Engineer: The target is a GNAT family acetyltransferase from the Terrabacteria group: MSELVVIREMQEKDILALDTQFVQQGWPSRQEILMNYLEEQLVKQRTVFVAEKKATLLGYVTLLPLAKEGPFKNLYPEIADFNVFLPFQKQGVGRLLLNRAENVAKSYADTVSLGVGLHPGYGAAQRLYIKQGYVPDGSGVWFQNKQLKPNERCVNDDELVLYLSKKL

The starting minibinder is: MPPRRSDGGSDEEYRRSPKGQALRDPRFREVFLEYLRALKAIPEGLEGDARRLAAKRALDALLARPENVGNKEKQIAALRALIRSLR

Predicted starting complex, target first:
């Protein structure tokens, strides 16, 4: 039983614990973002699910009641900011986080959505979303929150996004 | 890979906001955490405008504490922006 991954809502203590995971893997500190997330959760504007095993935080995902950007804006809930920390990847943690967020979204919506980046750092996430039943919405790629036109220039960074959805 | 917020911008955009700038200051983070604890204390059944009013009153009380009256101008601006974001 102590070997099980627990999925739960974010708590205040998780701000520093999650930030430690970012810094330990060489990424910039995100304390201010995580503090903002906890505020949003407390006012019902976002839910943050953390994955925990033996007091170690393995990853997290957030759920917006309604998407704020992209082709699903104001239509469907959105799964956002999905992270499984490097040492814990490929152990099923991502699926557990997605399953929890989907189950919560199912209580009030028939469809859930997400956006995923296109550069190779998003390859594992893209594969997981496809395996979980997500399909592209058909609007093509979006760059900096605007639908990208054919032949229009962009940067293949985190702001180049493909949106997917899944019927629950 | 850097995390990305999906609700209106990159981490860099948030960090440039008044709230994001203020939250880089450890002393302001402590005040903000007290505010979050006050939000958690609001009854779960209180919703809508009544909940926003309760949150505003909690933040105003924190800003009125003597130790917070002398805070730097951008910390005060960030706290006021926080109140506006509770709409």
């Amino acid at each position: 039983m102590s070997e099980l991954v627990v999925i739960r809502e974010m708590q205040e203590k998780d701000i520093l614990a999650l930030d430690t995971q970012f810094v330990q893997q060489g990424w910039p500190s995100r304390q201010e973002i995580l503090m903002n997330y906890l505020e949003e959760q407390l006012v019902k504007q976002r839910t943050v699910f953390v994955a925990e095993k033996k007091a170690t935080l393995l990853g997290y995902v957030t759920l917006l009641p309604l998407a704020k950007e992209g082709p699903f804006k104001n239509l469907y809930p959105e799964i956002a900011d999905f992270n499984v920390f490097l040492p814990f990847q490929k152990q099923g943690v991502g699926r557990l986080l997605l399953n929890r967020a989907e189950n919560v979204a199912k209580s009030y919506a028939d469809t859930v959505s997400l956006g995923v980046g296109l550069h190779p750092g998003y390859g594992a996430a893209q594969r997981l979303y496809i395996k979980q039943g997500y399909v592209p919405d058909g609007s093509g790629v979006w760059f900096q929150n605007k639908q990208l036109k054919p032949n229009e220039r962009c940067v293949n960074d985190d702001e180049l996004v493909l949106y997917l959805s899944k019927k629950l | 890979m850097p995390p990305r917020r999906s609700d209106g911008g990159s981490d860099e955009e948030y960090r440039r906001s008044p709230k994001g700038q203020a939250l880089r200051d450890p002393r302001f983070r402590e005040v903000f955490l007290e505010y979050l604890r006050a939000l958690k204390a609001i009854p779960e059944g209180l919703e809508g405008d009544a909940r926003r009013l309760a949150a505003k009153r909690a933040l105003d009380a924190l800003l009125a504490r003597p130790e917070n009256v002398g805070n730097k101008e951008k910390q005060i601006a960030a706290l006021r922006a926080l109140i506006r974001s509770l709409r």

Analyst: Every structure and effect described here is predicted by computer, not measured.

Engineer: What does Ser6Ala/Arg29Val do? Binder Ser6 grazes the target, while Arg29 hydrogen-bonds to target Gln31 and rests against Met35.

Analyst: It is predicted to be neutral, so the parent stays. Val29 keeps the Met35 contact and Ala6 meets target Tyr37. The lost hydrogen bond seems dispensable or compensated.

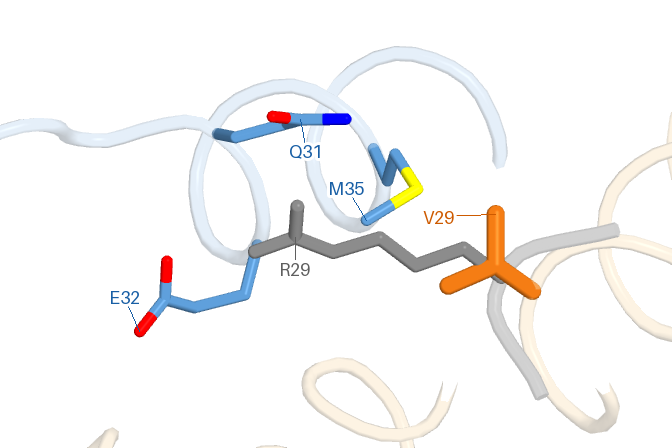
Arg29Val beside target Gln31, Glu32 and Met35, with the old side chain gray, the new orange and the target blue. The close-ups each come from a single predicted structure, whose polar contacts are dashed; some don't hold up in repeat predictions, and the text doesn't count them.

Engineer: And Pro3Thr/Arg4Ala/Arg37Leu? Pro3 lies against target Trp27 and Asn83, Arg4 makes only glancing contacts, and Arg37 pairs with target Glu12.

Analyst: That comes out behind in the prediction. Thr3 and Ala4 settle on target Phe82, but Leu37 cannot form the salt bridge, a plausible cost.

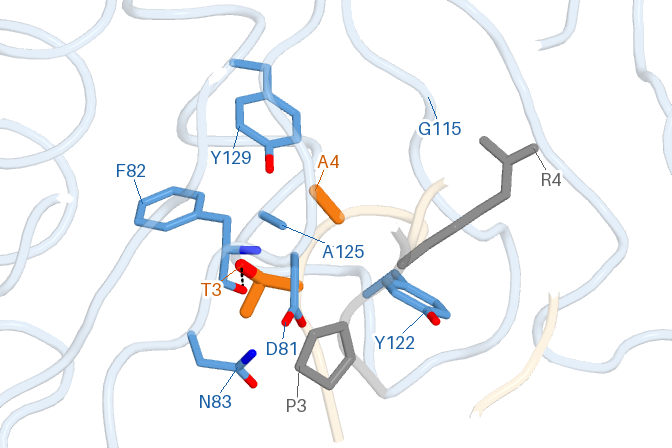
Pro3Thr/Arg4Ala near target Phe82, Asn83 and Tyr129, with the old binder overlaid on the new pose.

Engineer: What about Lys19Asp/Phe32Tyr? Lys19 hydrogen-bonds to target Asn36 and pairs with Glu39, while Phe32 covers target Met35 and Glu39.

Analyst: It is predicted to bind far worse. Tyr32 keeps its contacts and adds a hydrogen bond to Glu39, but Asp19 loses touch. An acid near this acidic target helix may be repelled.

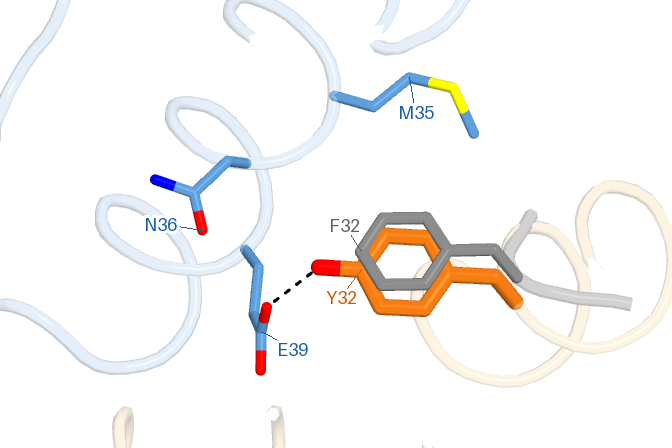
Phe32Tyr with target Met35, Asn36 and Glu39.

Engineer: Lys19Leu/Ser85Thr changes that same lysine, plus a serine that brushes target Glu39. How does it fare?

Analyst: It comes out far ahead in the prediction and becomes the parent. Leu19 rests on target Asn36, Thr85 makes no lasting contact, and the binder shifts so that its Tyr14 reaches target Tyr37 and Glu40. The lysine's salt bridge appears unnecessary, though neither mutation is tested alone.

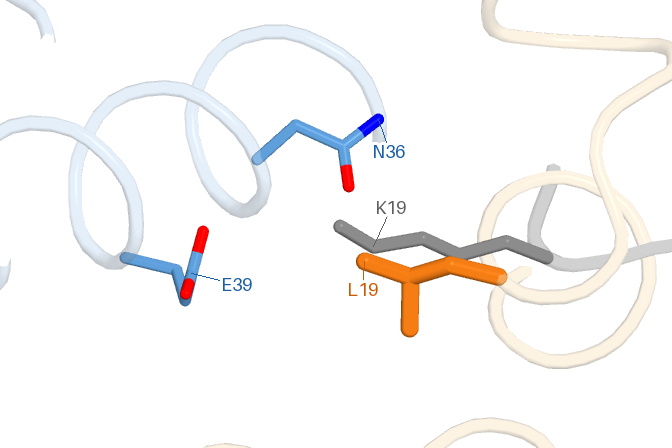
Lys19Leu with target Asn36 and Glu39.

Engineer: What follows from Asp11Arg/Leu19Glu? Asp11 pairs with target Arg30 and touches Ile33, and Leu19 sits on target Asn36.

Analyst: The prediction makes it strongly deleterious. Arg11 puts positive charge beside Arg30, Glu19 disengages, and the pose moves. Charge repulsion at either position could be responsible.

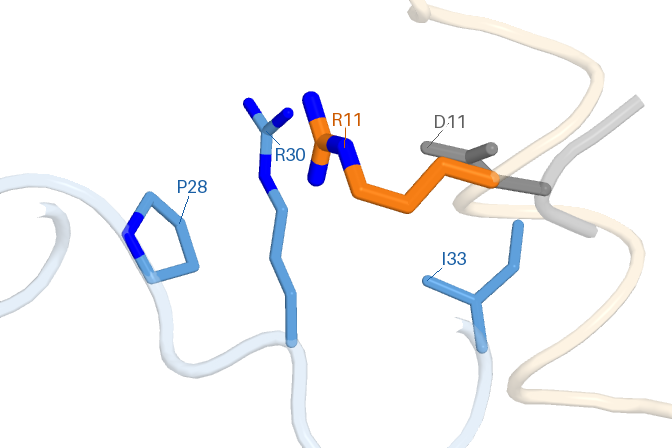
Asp11Arg with target Pro28, Arg30 and Ile33.

Engineer: How about Asp7Tyr/Leu23Thr/Arg37Val? Asp7 skims the target, Leu23 lies on target Glu32 and Met35, and Arg37 pairs with Glu12.

Analyst: It is predicted to bind worse. Tyr7 and Thr23 make only faint contact, Val37 touches Glu12 without a charge to offer, and the binder shifts. Thinner packing and the missing salt bridge probably contribute.

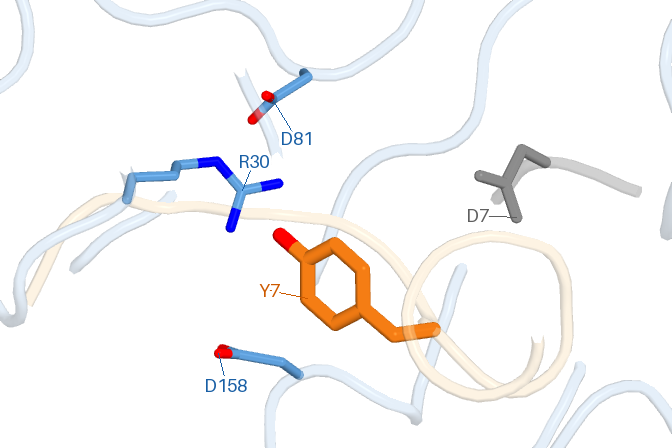
Asp7Tyr near target Arg30, Asp81 and Asp158, with the old binder overlaid on the new pose.

Engineer: And Arg15Met/Leu82Val? Arg15 sits near the similarly charged target Arg30, and Leu82 leans on target Glu39.

Analyst: This falls far behind in the prediction. Met15 meets target Glu32, but Val82 loses contact and the pose shifts. Any relief from repulsion seems outweighed, although the contacts hardly explain so large a drop.

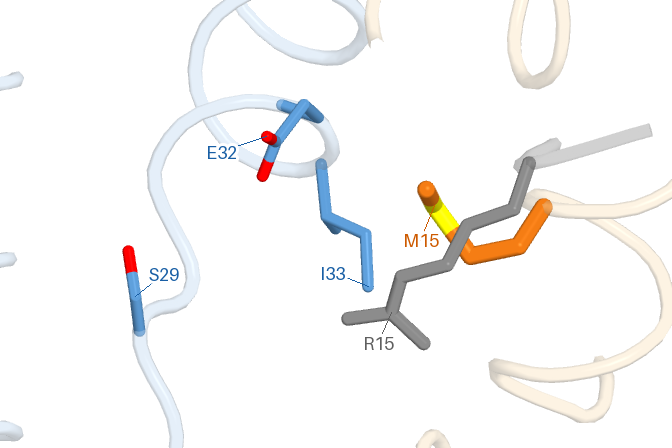
Arg15Met with target Ser29, Glu32 and Ile33.

Engineer: What does Tyr14Phe/Lys40Ala/Leu46Pro do? Tyr14 touches target Asn36 and Tyr37 and hydrogen-bonds to Glu40 and Arg46. Binder Lys40 rests on target Leu42, and Leu46 has no steady partner.

Analyst: It is predicted to be beneficial and becomes the parent. Phe14 lies across target Glu32, Ile33 and Asn36, Ala40 barely reaches Leu42, and Pro46 stays clear. Binder Tyr35 gains a hydrogen bond to target Glu39. The ring may sit well by Ile33 without its hydroxyl, but the three effects cannot be separated.

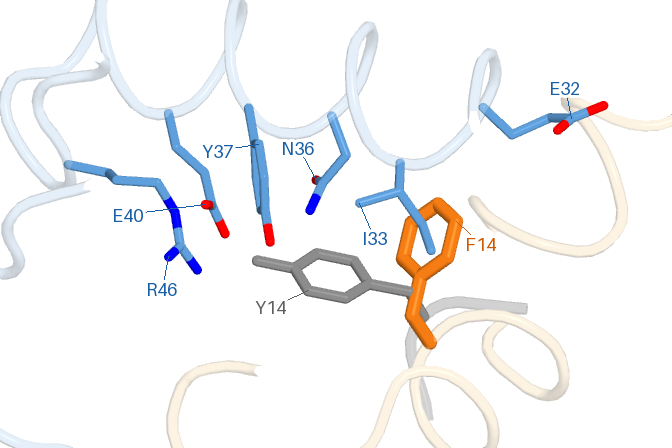
Tyr14Phe with target Glu32, Ile33, Asn36, Tyr37, Glu40 and Arg46.

Engineer: What about Gly8Ile/Leu33Ala/Leu36Glu? Gly8 has no steady partner, Leu33 touches target Glu12 and Met35, and Leu36 nestles against target Leu38, Glu39 and Leu42.

Analyst: Predicted binding is far worse, and no reliable pose emerges. Shrinking one leucine and making the other acidic probably spoils a hydrophobic patch beside Glu39.

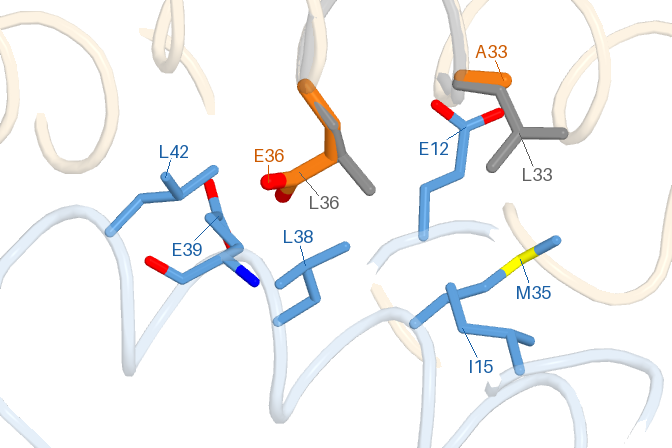
Leu33Ala/Leu36Glu near target Met35, Leu38, Glu39 and Leu42, with the variant overlaid on the parent's pose.

Engineer: And Gly8Val/Ser10Met/Asp11Glu? Gly8 is free, Ser10 grazes target Glu159, and Asp11 pairs with target Arg30.

Analyst: It comes out level in the prediction, so the parent stands. Val8 meets target Glu159 and Met10 meets Lys68, without net benefit. Glu11 preserves the salt bridge, suggesting that either acid serves.

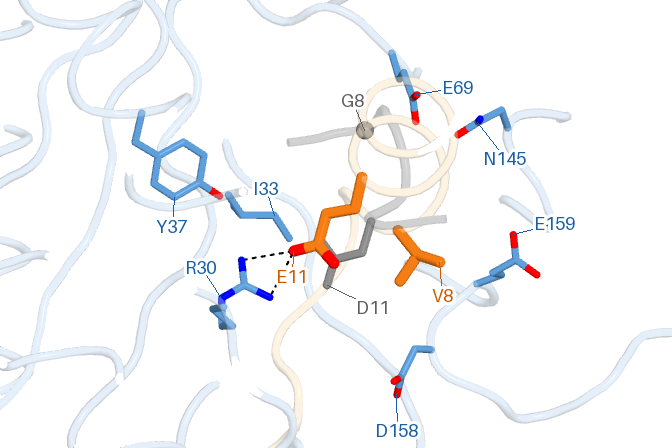
Gly8Val/Asp11Glu with target Arg30, Ile33 and Glu159.

Engineer: How does Met1Leu/Pro3Ser fare? Met1 brushes target Trp27, and Pro3 lies on target Gly121 and Tyr122.

Analyst: Predicted binding is about the same. The pose shifts, with Leu1 and Ser3 forming backbone hydrogen bonds to target Val84 and Phe82, respectively. The tail seems to have comparable alternative placements.

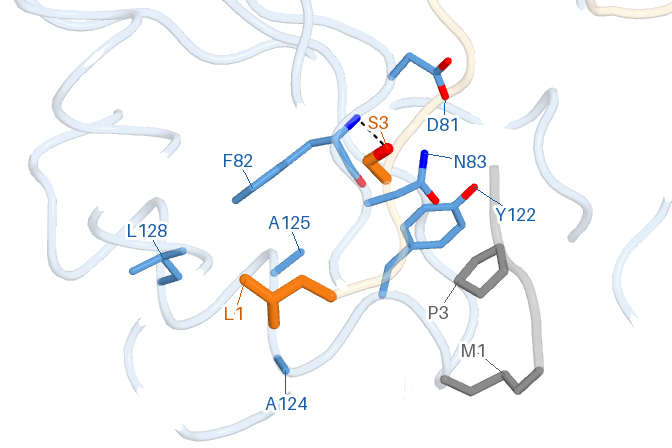
Met1Leu/Pro3Ser near target Phe82, Ala124 and Ala125, with the old binder overlaid on the new pose.

Engineer: What about Phe14Arg/Glu44Asp? Phe14 covers target Glu32, Ile33 and Asn36, while binder Glu44 barely reaches target Lys44.

Analyst: The predicted effect is neutral. Asp44 loses contact, while Arg14 touches target Ile33 and Tyr37 and pairs with Glu40. Nearby target Arg46 and Lys68 may offset that attraction.

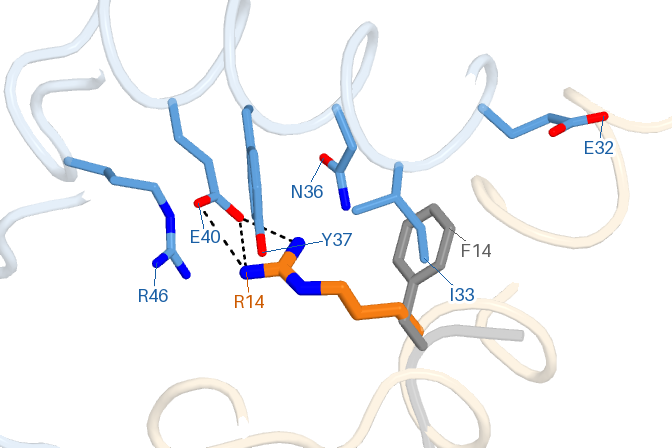
Phe14Arg with target Ile33, Tyr37, Glu40 and Arg46.

Engineer: And Tyr35Glu/Lys56Pro? Tyr35 hydrogen-bonds to target Glu39, and Lys56 lies along target Glu39, Val43 and Gln45.

Analyst: The pair is predicted to be deleterious. Glu35 places an acid beside Glu39, and Pro56 loses the Gln45 contact. Repulsion could be the cause, as could proline distorting the binder's helix.

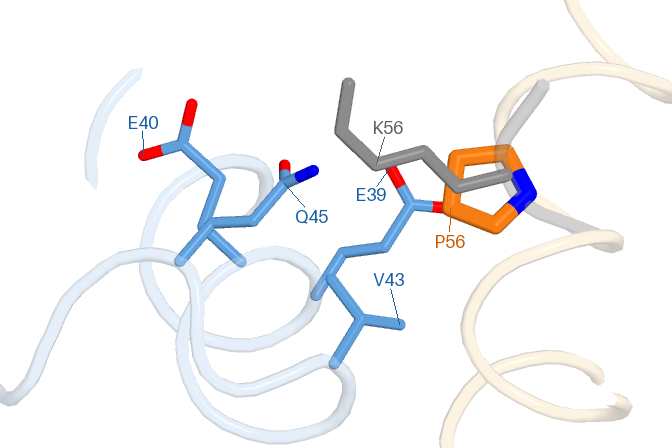
Lys56Pro with target Glu39, Val43 and Gln45.

Engineer: What does Arg4Phe/Arg5Tyr do? Arg4 hydrogen-bonds to target Asn83, Arg5 to Tyr163, and both make backbone hydrogen bonds with target Tyr122.

Analyst: It ties with the parent in the prediction. Phe4 makes little contact, and Tyr5 settles on target Ala80, Asp81 and Gly115. Those hydrogen bonds apparently add little overall.

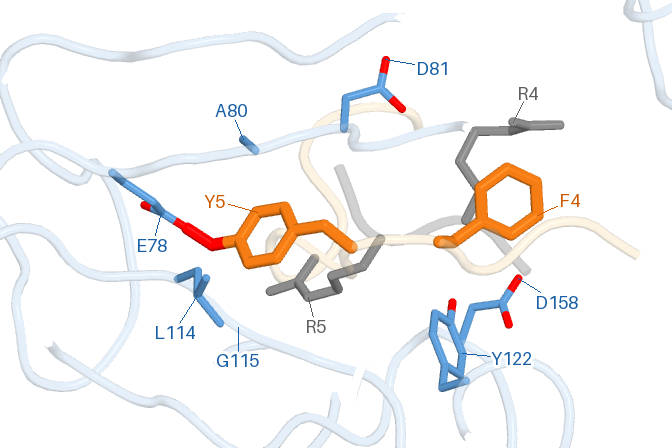
Arg4Phe/Arg5Tyr with target Ala80, Asp81, Gly115 and Tyr122.

Engineer: Arg4Met/Arg5Glu/Tyr35Phe replaces the same arginines and the tyrosine bonded to target Glu39. What happens?

Analyst: It is predicted to bind about equally. Met4 lies on target Phe82, Glu5 pairs with target Arg30, and Phe35 only skims Glu39. The hydroxyl looks expendable, unless the tail compensates.

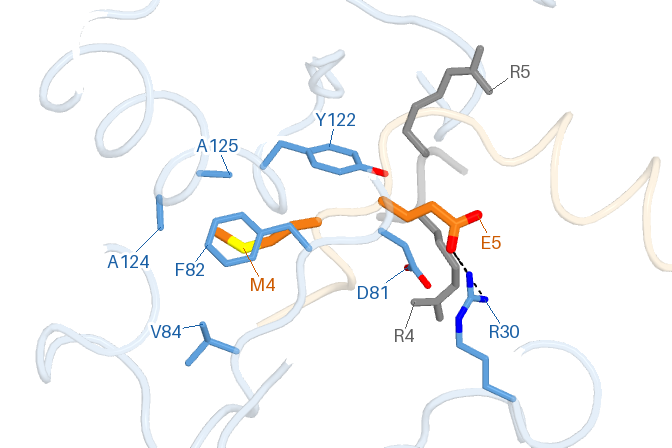
Arg4Met/Arg5Glu near target Arg30, Asp81 and Phe82, with the old binder overlaid on the new pose.

Engineer: How about Gly8Tyr/Phe14Arg/Lys56Arg? Gly8 is free, Phe14 lies over target Ile33, and Lys56 meets target Glu39, Val43 and Gln45.

Analyst: The prediction puts it behind the parent, despite salt bridges from Arg14 to target Glu40 and Arg56 to Glu39. Tyr8 scarcely touches the target. Arg14 was tolerated earlier, so suspicion falls on the other mutations or the combination, but the contacts don't explain it.

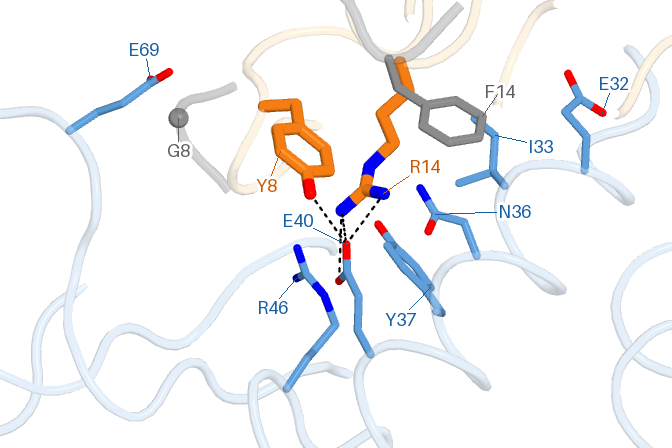
Gly8Tyr/Phe14Arg with target Ile33, Glu40, Arg46 and Glu69.

Engineer: And Arg5Lys/Asp7Glu/Leu53Met? Arg5 bonds to target Tyr122 and Tyr163, Asp7 pairs with target Arg46, and Leu53 grazes target Val43 and Gln45.

Analyst: No real change is predicted. Lys5 largely lets go and Glu7 moves beside target Asp81, while Met53 sits more closely on Val43 and Gln45. Gains and losses may cancel.

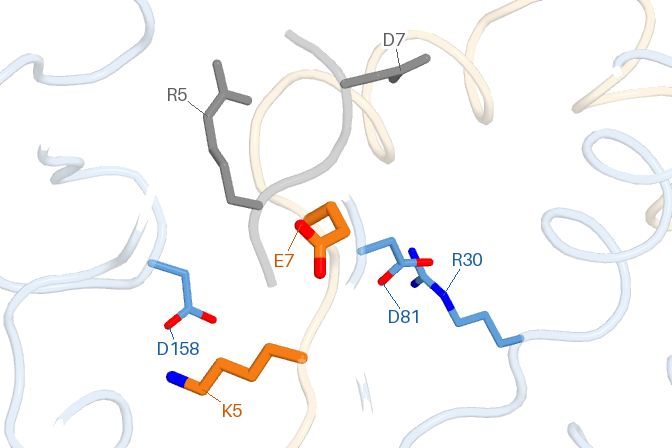
Arg5Lys/Asp7Glu near target Arg30, Asp81 and Asp158, with the old binder overlaid on the new pose.

Engineer: What about Met1Leu/Pro2Lys/Arg24Leu? Met1 grazes target Trp27, Pro2 rests on it, and Arg24 brushes target Glu32.

Analyst: This is predicted to be neutral. The pose shifts, Leu1 reaches target Phe82, Lys2 keeps the Trp27 contact, and Leu24 has no steady partner. Again the tail seems adaptable.

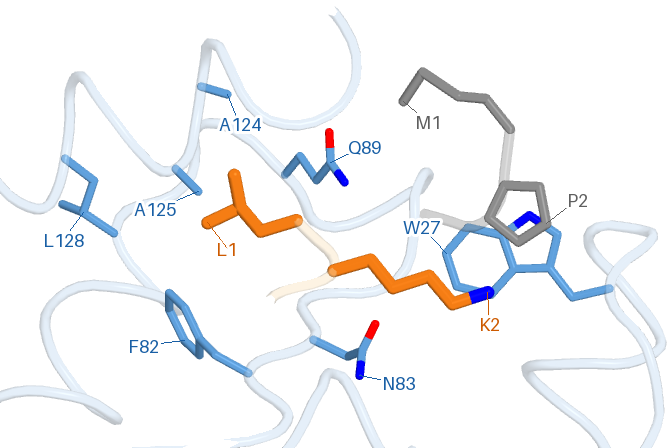
Met1Leu/Pro2Lys near target Trp27, Phe82 and Ala125, with the old binder overlaid on the new pose.

Engineer: Which design is best overall?

Analyst: The parent carrying Tyr14Phe/Lys19Leu/Lys40Ala/Leu46Pro/Ser85Thr, which is predicted to bind far better than the start, with a confidently modelled interface: MPPRRSDGGSDEEFRRSPLGQALRDPRFREVFLEYLRALAAIPEGPEGDARRLAAKRALDALLARPENVGNKEKQIAALRALIRTLR

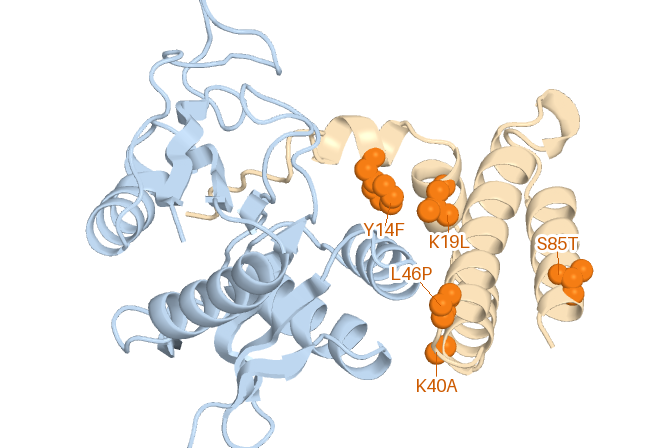
The final complex, with the target pale blue, the binder pale orange and side chains differing from the start as orange spheres.

Engineer: What does this target want from a binder?

Analyst: The predictions favor hydrophobic cover for the target helix around Met35, Leu38 and Leu42, supplied by binder Leu23, Phe32, Leu33, Leu36 and Leu39. Around it, they favor an acid at binder position 11 for target Arg30 and arginine at 37 for target Glu12. Position 14 accepts phenylalanine or, in one combination, arginine against target Ile33. Position 19 does best with leucine, although it makes no steady contact in the final model.

They disfavor variants with acids at binder positions 19, 35 or 36, near target Glu39, a positive charge at 11, or proline at 56. Replacing binder Arg15 and Leu82 together is also costly. Reworking the N-terminal tail changes many contacts without predicted gain. Because every variant combines mutations, these single-position preferences remain inferences.